# Side-chain swaps in a nanobody against a Bacillus amidase domain

The target is an N-acetylmuramoyl-L-alanine amidase C-terminal domain-containing protein from the Bacillus cereus group.

Target sequence, possibly a single domain: VGGSQPTPPPNQKRNIVEVGGIGKENLAELVSALHSVKMTGNLNLKSDGYIYPVTEPTSDFQLKAFTEYLDRKGWVYTVK

Starting nanobody, numbered sequentially along the chain: QVQLVESGGGLVQAGGSLRLSCAASGRTSSLNSMGWFRQAPGKERESVAAILSIGDVTHYADSVKGRFTISRDNSKNTVYLQMNSLKPEDTAVYYCAASSRLAFDIEEYYDYWGQGTQVTVSS

Computed backbone of the complex, before any changes:
């Protein structure tokens, strides 16, 4: 039986995607992306002028869709 | 906890304008989104407009784009809805809502709600 890569088990712990600093000019695009998959999170504007989003996918679909988007943008993120 | 109080509703003729206000009090520093919803008799409540605490980002229902403007006065923790070119179809109870999260037009993400203010647009 298959040698497929293990996938993270769904729902074993809270999924949080922390995105590295994003210039404010990208905020509208990020917001549109979150809206398109009905995801939520907190935006964190820091004094350096960058936004550090902490987002909360609630399904494997949202997690996959959003991380694929971040990969396409080349933005740094951590899944917790 | 956060308390929201709407004001500014009333009766206005079609083509007229009204400005709604929503004053937030309590633990408002945690809020990320504020917005307006409306419910006409016999209809489901619907999103009208939303604004993020990062002040340039807004969202509008298609039916109000170009006529309504949401804005925020951070010094007073108050959000406004300027409603121009009003139509009888805009008649509804308007509710202010707030969330600690990005919420936009997604009603279930709003944690705090006002009691509503009536807007009636006569033809």
């Amino acid at each position: 039986v298959g040698g497929s890569q293990p996938t993270p088990p769904p729902n074993q712990k809270r999924n949080i995607v922390e995105v590295g600093g994003i210039g404010k000019e990208n905020l509208a695009e990020l917001v549109s992306a979150l809206h398109s998959v009905k995801m939520t999170g907190n935006l964190n504007l820091k004094s350096d002028g960058y936004i550090y989003p902490v987002t909360e996918p609630t399904s494997d679909f949202q997690l996959k869709a959003f991380t694929e988007y971040l990969d396409r943008k080349g933005w740094v993120y951590t899944v917790k | 906890q956060v308390q929201l109080v709407e004001s500014g509703g009333g009766l206005v003729q079609a083509g007229g304008s009204l400005r709604l206000s929503c004053a937030a009090s309590g633990r408002t520093s945690s809020l990320n989104s504020m917005g307006w919803f409306r419910q006409a008799p016999g209809k489901e409540r619907e999103s009208v407009a939303a604004i993020l605490s990062i002040g340039d980002v807004t969202h509008y229902a298609d039916s109000v784009k170009g006529r309504f403007t949401i804005s925020r006065d951070n010094s007073k923790n108050t959000v406004y809805l300027q409603m121009n070119s009003l139509k009888p179809e805009d008649t509804a109870v308007y509710y202010c809502a707030a969330s600690s999260r990005l919420a936009f037009d997604i009603e279930e993400y709003y944690d705090y709600w006002g009691q509503g203010t009536q807007v009636t647009v006569s033809s």

Every structure and outcome here comes from computational prediction, and none has been measured at the bench.

1. The first mutant carries p.Leu102Ser in CDR3. In the starting nanobody, our current lead, Leu102 rests against target Leu43 while its backbone hydrogen-bonds to target Thr40 and Gly41. The swap is predicted to impair binding, and the mutant cannot be placed reliably. Serine has the same backbone groups, so the likely problem is the loss of a nonpolar side chain to hold them in position.

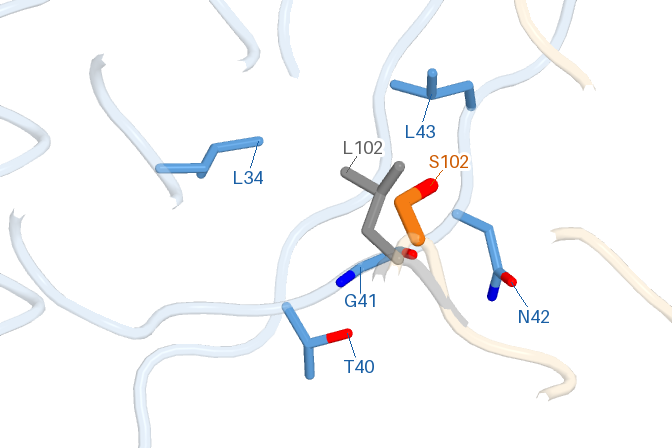
The p.Leu102Ser mutant laid onto the earlier pose near target Thr40, Gly41 and Leu43, with the old side chain gray, the new one orange and target residues blue. In every panel, a dashed line is a polar contact in that particular model; the text counts only contacts that most of the models share.

2. This mutant combines p.Leu52Trp in CDR2 with p.Tyr109Thr in CDR3. Leu52 touches target Val31, while Tyr109 lies against target Thr40 and hydrogen-bonds to the backbone of target Lys38. Together the swaps are expected to reduce affinity, and no dependable pose emerges. Tryptophan may crowd its site, or threonine may fall short of the target loop; we cannot separate the two.

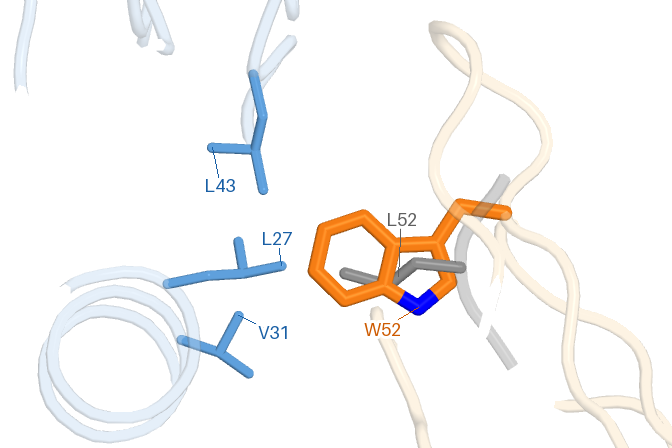
The p.Leu52Trp swap with target Leu27, Val31 and Leu43.

3. In CDR3, p.Ser100Leu replaces a serine that only grazes target Asn42. Predicted binding is essentially unchanged, so the current lead stays. Leucine makes the same marginal contact, which suggests that there is no nonpolar surface within its reach.

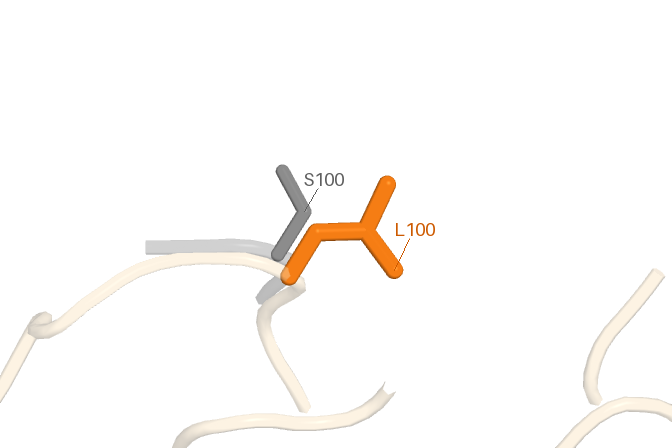
The p.Ser100Leu swap, with no target residue near enough to draw.

4. Two CDR2 swaps come together, p.Leu52Ala and p.Ile54Leu. Leu52 meets target Val31, and Ile54 nestles among target Leu27, Leu43, Leu45 and Ile51. The pair is predicted to impair binding, leaving the nanobody's placement uncertain. Alanine removes nonpolar surface and leucine moves a branch point, and either could loosen the fit to this hydrophobic patch.

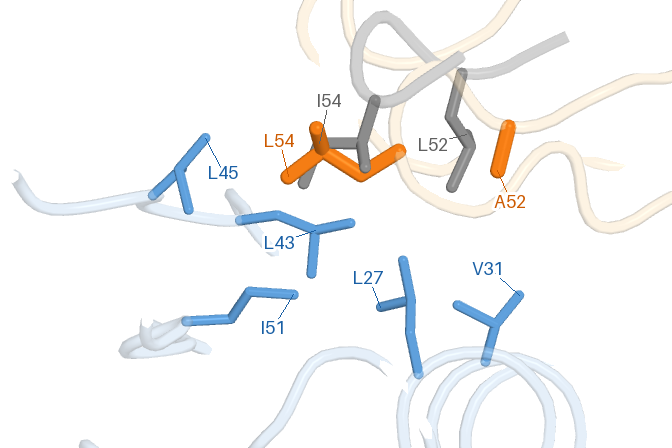
The p.Leu52Ala and p.Ile54Leu swaps with target Leu27, Val31, Leu43, Leu45 and Ile51.

5. With p.Ser100Tyr, an aromatic ring replaces the serine at the fringe of target Asn42. Affinity is expected to stay about the same, and the swap is not kept. Tyrosine, too, merely brushes Asn42. Since serine, leucine and tyrosine fare alike, this side chain probably contributes little to the interface.

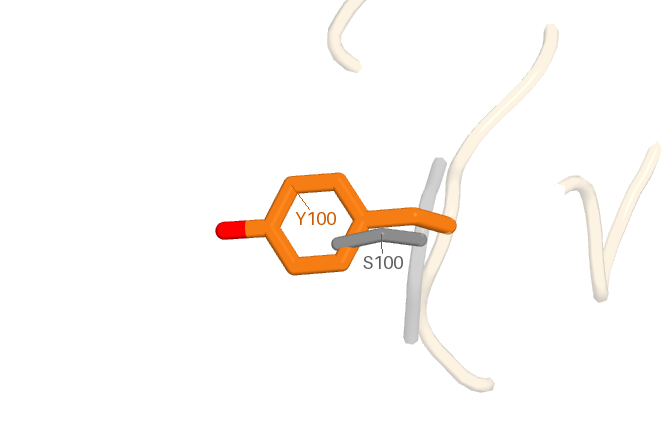
The p.Ser100Tyr swap, with no target residue close enough to show.

6. The swap p.Leu102Arg puts a charge in place of the leucine that contacts target Leu43 and bonds through its backbone to target Thr40 and Gly41. It is predicted to impair binding, and the model finds no convincing pose. Arginine has ample length, but its charged tip is probably costly to bury here. Taken with serine, it suggests that this site disfavors polar side chains of either size.

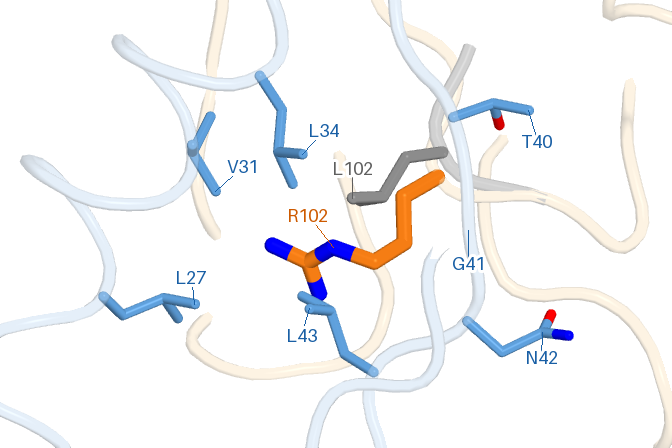
The p.Leu102Arg mutant laid onto the earlier pose, with target Val31, Leu34, Thr40, Gly41 and Leu43.

7. In CDR2, p.Ser53Leu changes a residue with no lasting target contact. No real change in affinity is expected, and the current lead stands. Leucine finds no partner either. Elsewhere, nanobody Asn32 gains a hydrogen bond to the backbone of target Leu43 while nanobody Ile54 loses touch with target Leu27, small shifts that may offset each other.

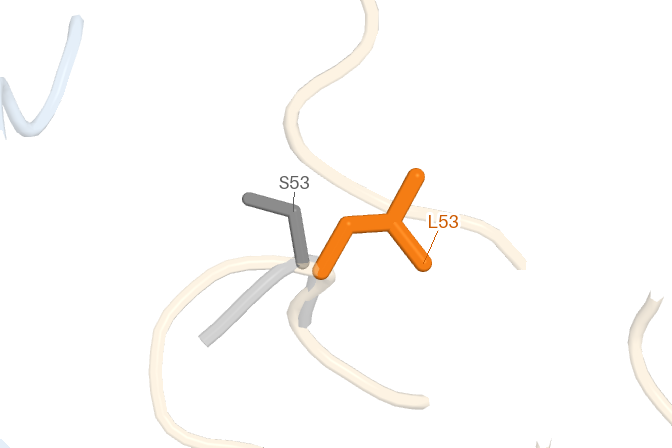
The p.Ser53Leu swap, with the old binder laid onto the new pose and no target residue near enough to draw.

8. Next, p.Leu102Phe puts a ring on the CDR3 residue that touches target Leu43 and hydrogen-bonds to target Thr40 and Gly41. This is predicted to improve binding, and the mutant becomes the current lead. Phe102 keeps those interactions and also reaches Val31, Leu34 and His35 on the target helix, while nanobody Asn32 gains a hydrogen bond to the backbone of target Leu43. The ring appears to fill a hydrophobic space between helix and strand that leucine only partly occupies, and that would suit serine and arginine poorly.

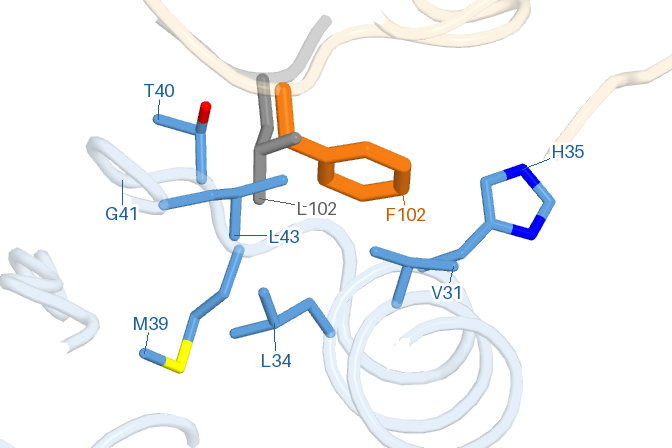
The p.Leu102Phe swap among target Val31, Leu34, His35, Thr40, Gly41 and Leu43.

9. On that background, p.Tyr109Phe removes the hydroxyl from a CDR3 residue that touches target Thr40 and hydrogen-bonds to the backbone of target Lys38. The swap is expected to enhance affinity and joins Phe102 in the current lead. The hydrogen bond is gone, but the ring now lies along target Lys38, Met39 and Thr40. Freed of its polar tether, it probably settles more fully against the loop, which seems to be worth more than the bond.

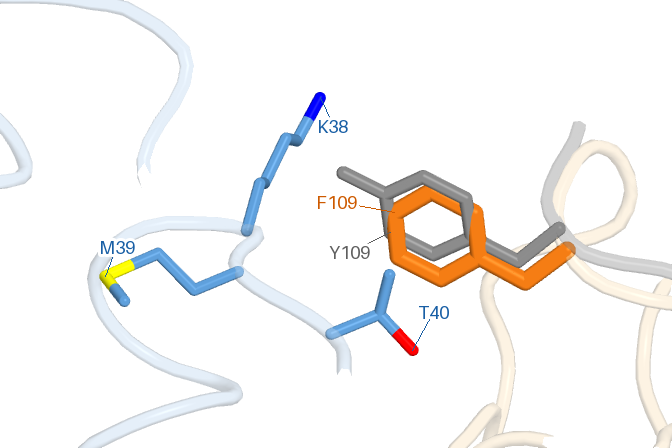
The p.Tyr109Phe swap beside target Lys38, Met39 and Thr40.

10. In the current lead, nanobody Leu52 contacts target Leu27 and Leu43, and p.Leu52Gln makes it polar. The swap is predicted to impair binding severely. Gln52 holds no persistent contact, and nanobody Phe102 loses target Val31 and His35 while picking up target Asn42. The hydrogen bond from nanobody Asn32 also moves from the target's Leu43 backbone to Asn42. An amide probably suits this greasy patch so poorly that the neighboring loops shift as well.

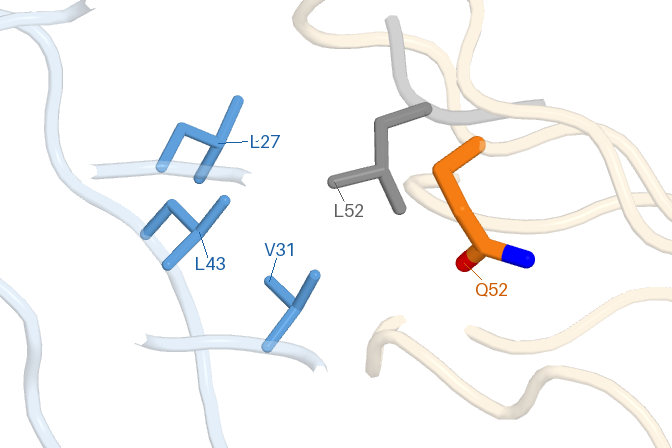
The p.Leu52Gln swap with target Leu27, Val31 and Leu43.

11. In CDR1, p.Asn32Pro replaces the asparagine that hydrogen-bonds to the backbone of target Leu43. Affinity is expected to fall. Proline makes no sustained contact, and although nanobody Leu52 regains target Val31, nanobody Arg101 loses target Thr40 and Asp105 no longer lies against target His35. Proline cannot donate a hydrogen bond and restricts the loop's backbone, and either could account for the result.

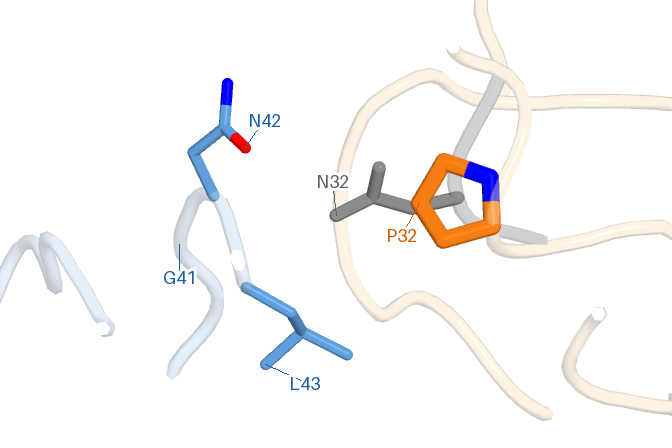
The p.Asn32Pro swap near target Gly41, Asn42 and Leu43.

12. The swap p.Ile54Trp enlarges the CDR2 residue seated among target Leu27, Leu43, Leu45 and Ile51. The mutant is predicted to bind less well than the current lead. Tryptophan keeps Leu43 and Leu45 but loses Leu27 and Ile51. The broad, flat indole probably cannot enter a recess that accepts a compact branched chain, so extra hydrophobic bulk is not enough.

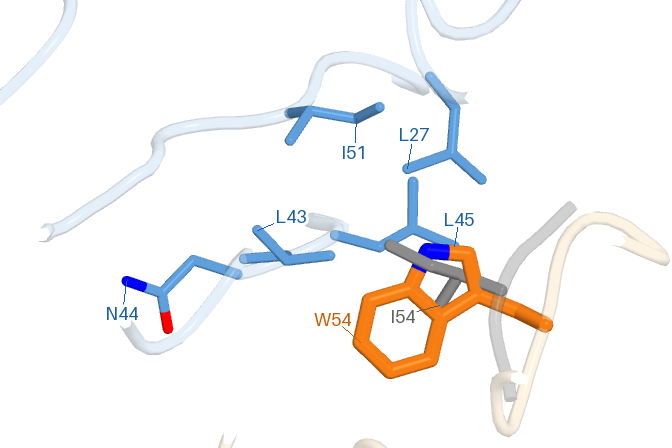
The p.Ile54Trp swap with target Leu27, Leu43, Leu45 and Ile51.

13. In CDR3, p.Phe104Val shrinks a residue that lies across Val31 and His35 of the target helix. It is expected to reduce affinity sharply. Valine retains only His35, while nanobody Phe102 loses that histidine and nanobody Asn32 loses its bond to the backbone of target Leu43. The ring at 104 likely both covers the helix and braces Phe102, and valine seems too short for either job.

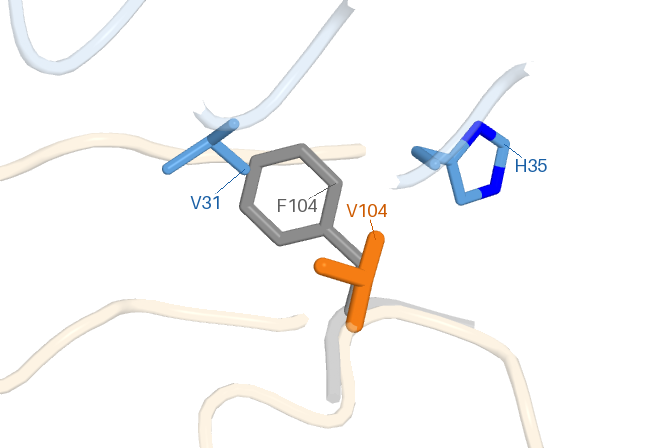
The p.Phe104Val swap with target Val31 and His35.

14. With p.Phe104Tyr, the same ring against target Val31 and His35 acquires a hydroxyl. This too is predicted to impair binding greatly. Tyrosine keeps both contacts, though nanobody Arg101 loses target Gly41 and Phe109 loses target Met39. Those changes hardly explain so large an effect. Possibly the hydroxyl lacks room or a bonding partner and nudges CDR3 out of position.

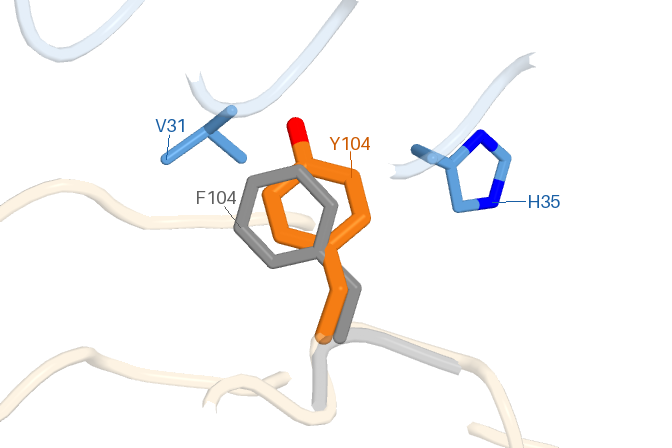
The p.Phe104Tyr swap against target Val31 and His35.

15. This mutant pairs p.Asp105Gln with p.Phe109Val in CDR3. Asp105 touches and hydrogen-bonds to target His35, and Phe109 covers target Lys38, Met39 and Thr40. A large drop in affinity is expected, and the complex has no trustworthy pose. Losing the carboxylate beside the histidine could be responsible, as could losing the ring along the loop, but this pair cannot tell us which.

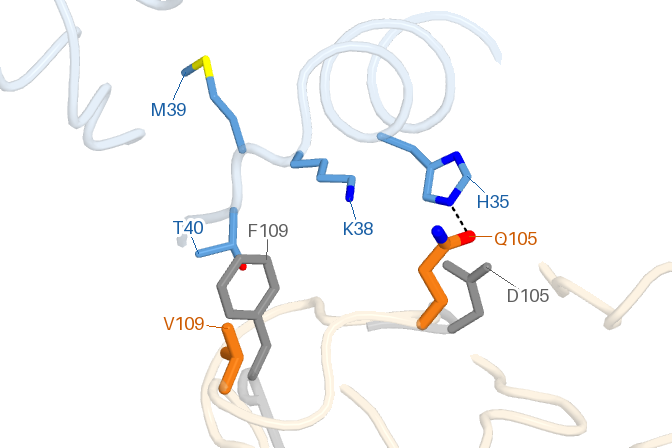
The p.Asp105Gln and p.Phe109Val swaps with target His35, Lys38, Met39 and Thr40.

16. Here p.Arg101Gly accompanies p.Phe104Tyr. Arg101 rests on target Thr40 and Gly41, and Phe104 on target Val31 and His35. The combination is predicted to impair binding heavily, with no reliable placement of the nanobody. Glycine removes a side chain and may loosen CDR3, but Tyr104 is already very unfavorable alone, so we learn little about Arg101 itself.

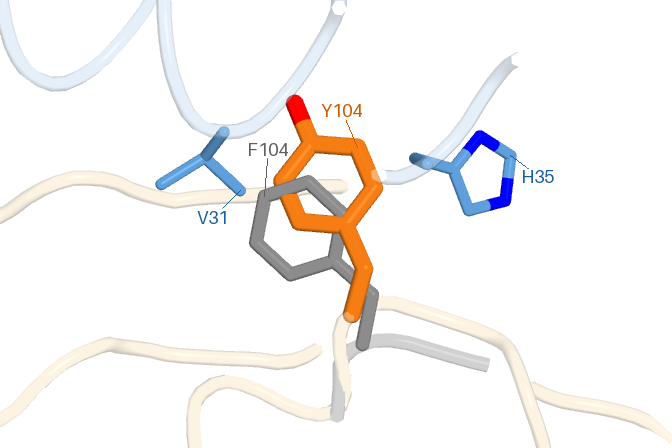
The p.Phe104Tyr swap of this double mutant, with target Val31 and His35.

17. On its own, p.Asp105Thr changes the aspartate that lies against target His35 and hydrogen-bonds to it. Expected affinity falls steeply. Threonine keeps a hydrogen bond but not the close packing. Nanobody Phe102 trades contact with target His35 for Thr40 and Gly41, and nanobody Asn32 loses its bond to the target's Leu43 backbone. A hydrogen bond alone appears insufficient; aspartate's shape or charge may be what holds CDR3 against the helix.

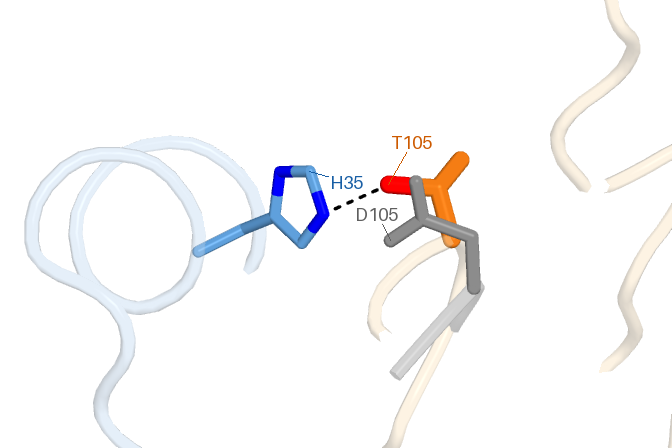
The p.Asp105Thr swap beside target His35.

18. This mutant combines p.Ser33Thr in CDR1 with p.Ile106Glu in CDR3. Ser33 has no regular target contact, and Ile106 leans on target Lys38. The pair is predicted to improve binding and is carried forward. Thr33 still makes no steady contact, and Glu106 only skims target His35, with no salt bridge to Lys38 evident. The gains lie elsewhere: nanobody Asn32 settles against target Leu43, Leu52 meets target Val31, and the backbone of Ser100 hydrogen-bonds to target Asn42. The effect is probably an indirect adjustment of the loops, and neither swap can be credited alone.

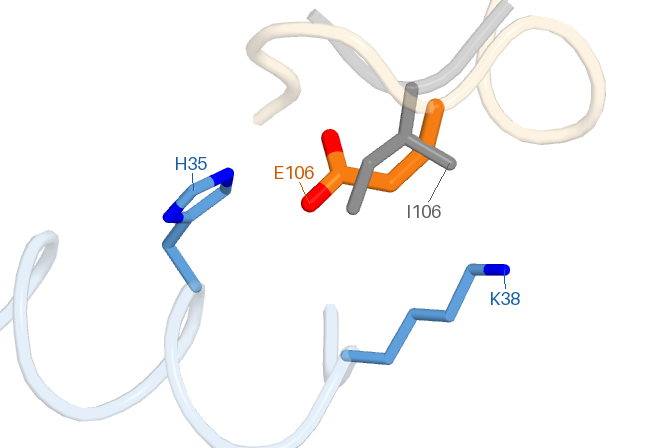
The p.Ile106Glu swap with target His35 and Lys38.

The best design overall carries p.Ser33Thr, p.Leu102Phe, p.Ile106Glu and p.Tyr109Phe. It is predicted to bind far better than the starting nanobody, although confidence in its modelled interface is only moderate.

Final sequence: QVQLVESGGGLVQAGGSLRLSCAASGRTSSLNTMGWFRQAPGKERESVAAILSIGDVTHYADSVKGRFTISRDNSKNTVYLQMNSLKPEDTAVYYCAASSRFAFDEEEFYDYWGQGTQVTVSS

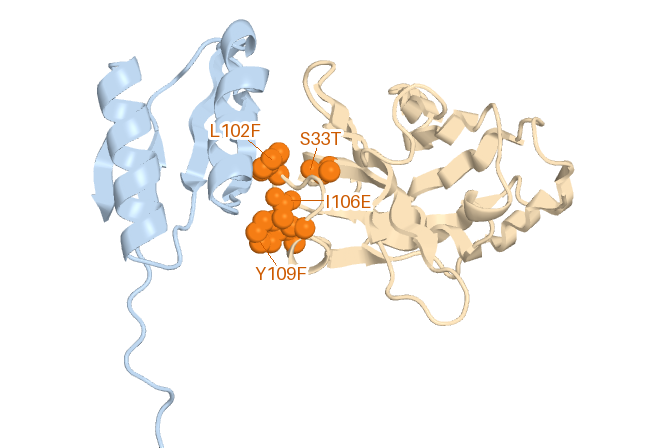
The whole final complex, with the target pale blue, the binder pale orange and side chains that differ from the start shown as orange spheres.

For this target, the predictions favor a closely fitted hydrophobic surface with a few well-placed hydrogen bonds. Nanobody CDR3 does best with phenylalanine at 102, between the target helix and Leu43; at 104, across target Val31 and His35; and at 109, along the target loop from Lys38 to Thr40. In CDR2, the favored side chains are the aliphatic Leu52 and Ile54, which between them cover target Leu27, Val31, Leu45 and Ile51. Nanobody Val57 adds contact with target Leu27 and Ala28, though it is never varied.

The polar interactions to preserve are nanobody Asp105 with target His35, nanobody Asn32 with the backbone of target Leu43, and the backbone bonds from nanobody residues 100 and 102 to the target stretch from Thr40 to Asn42. Thr33 and Glu106 are supported only as a pair, and larger side chains at nanobody positions 53 and 100 bring no predicted gain.

In the nanobody, the predictions argue against polar side chains at 52 and 102, a bulky ring at 54, proline at 32 and threonine at 105. They also disfavor shrinking the ring at 104, or putting a hydroxyl on the ring at either 104 or 109.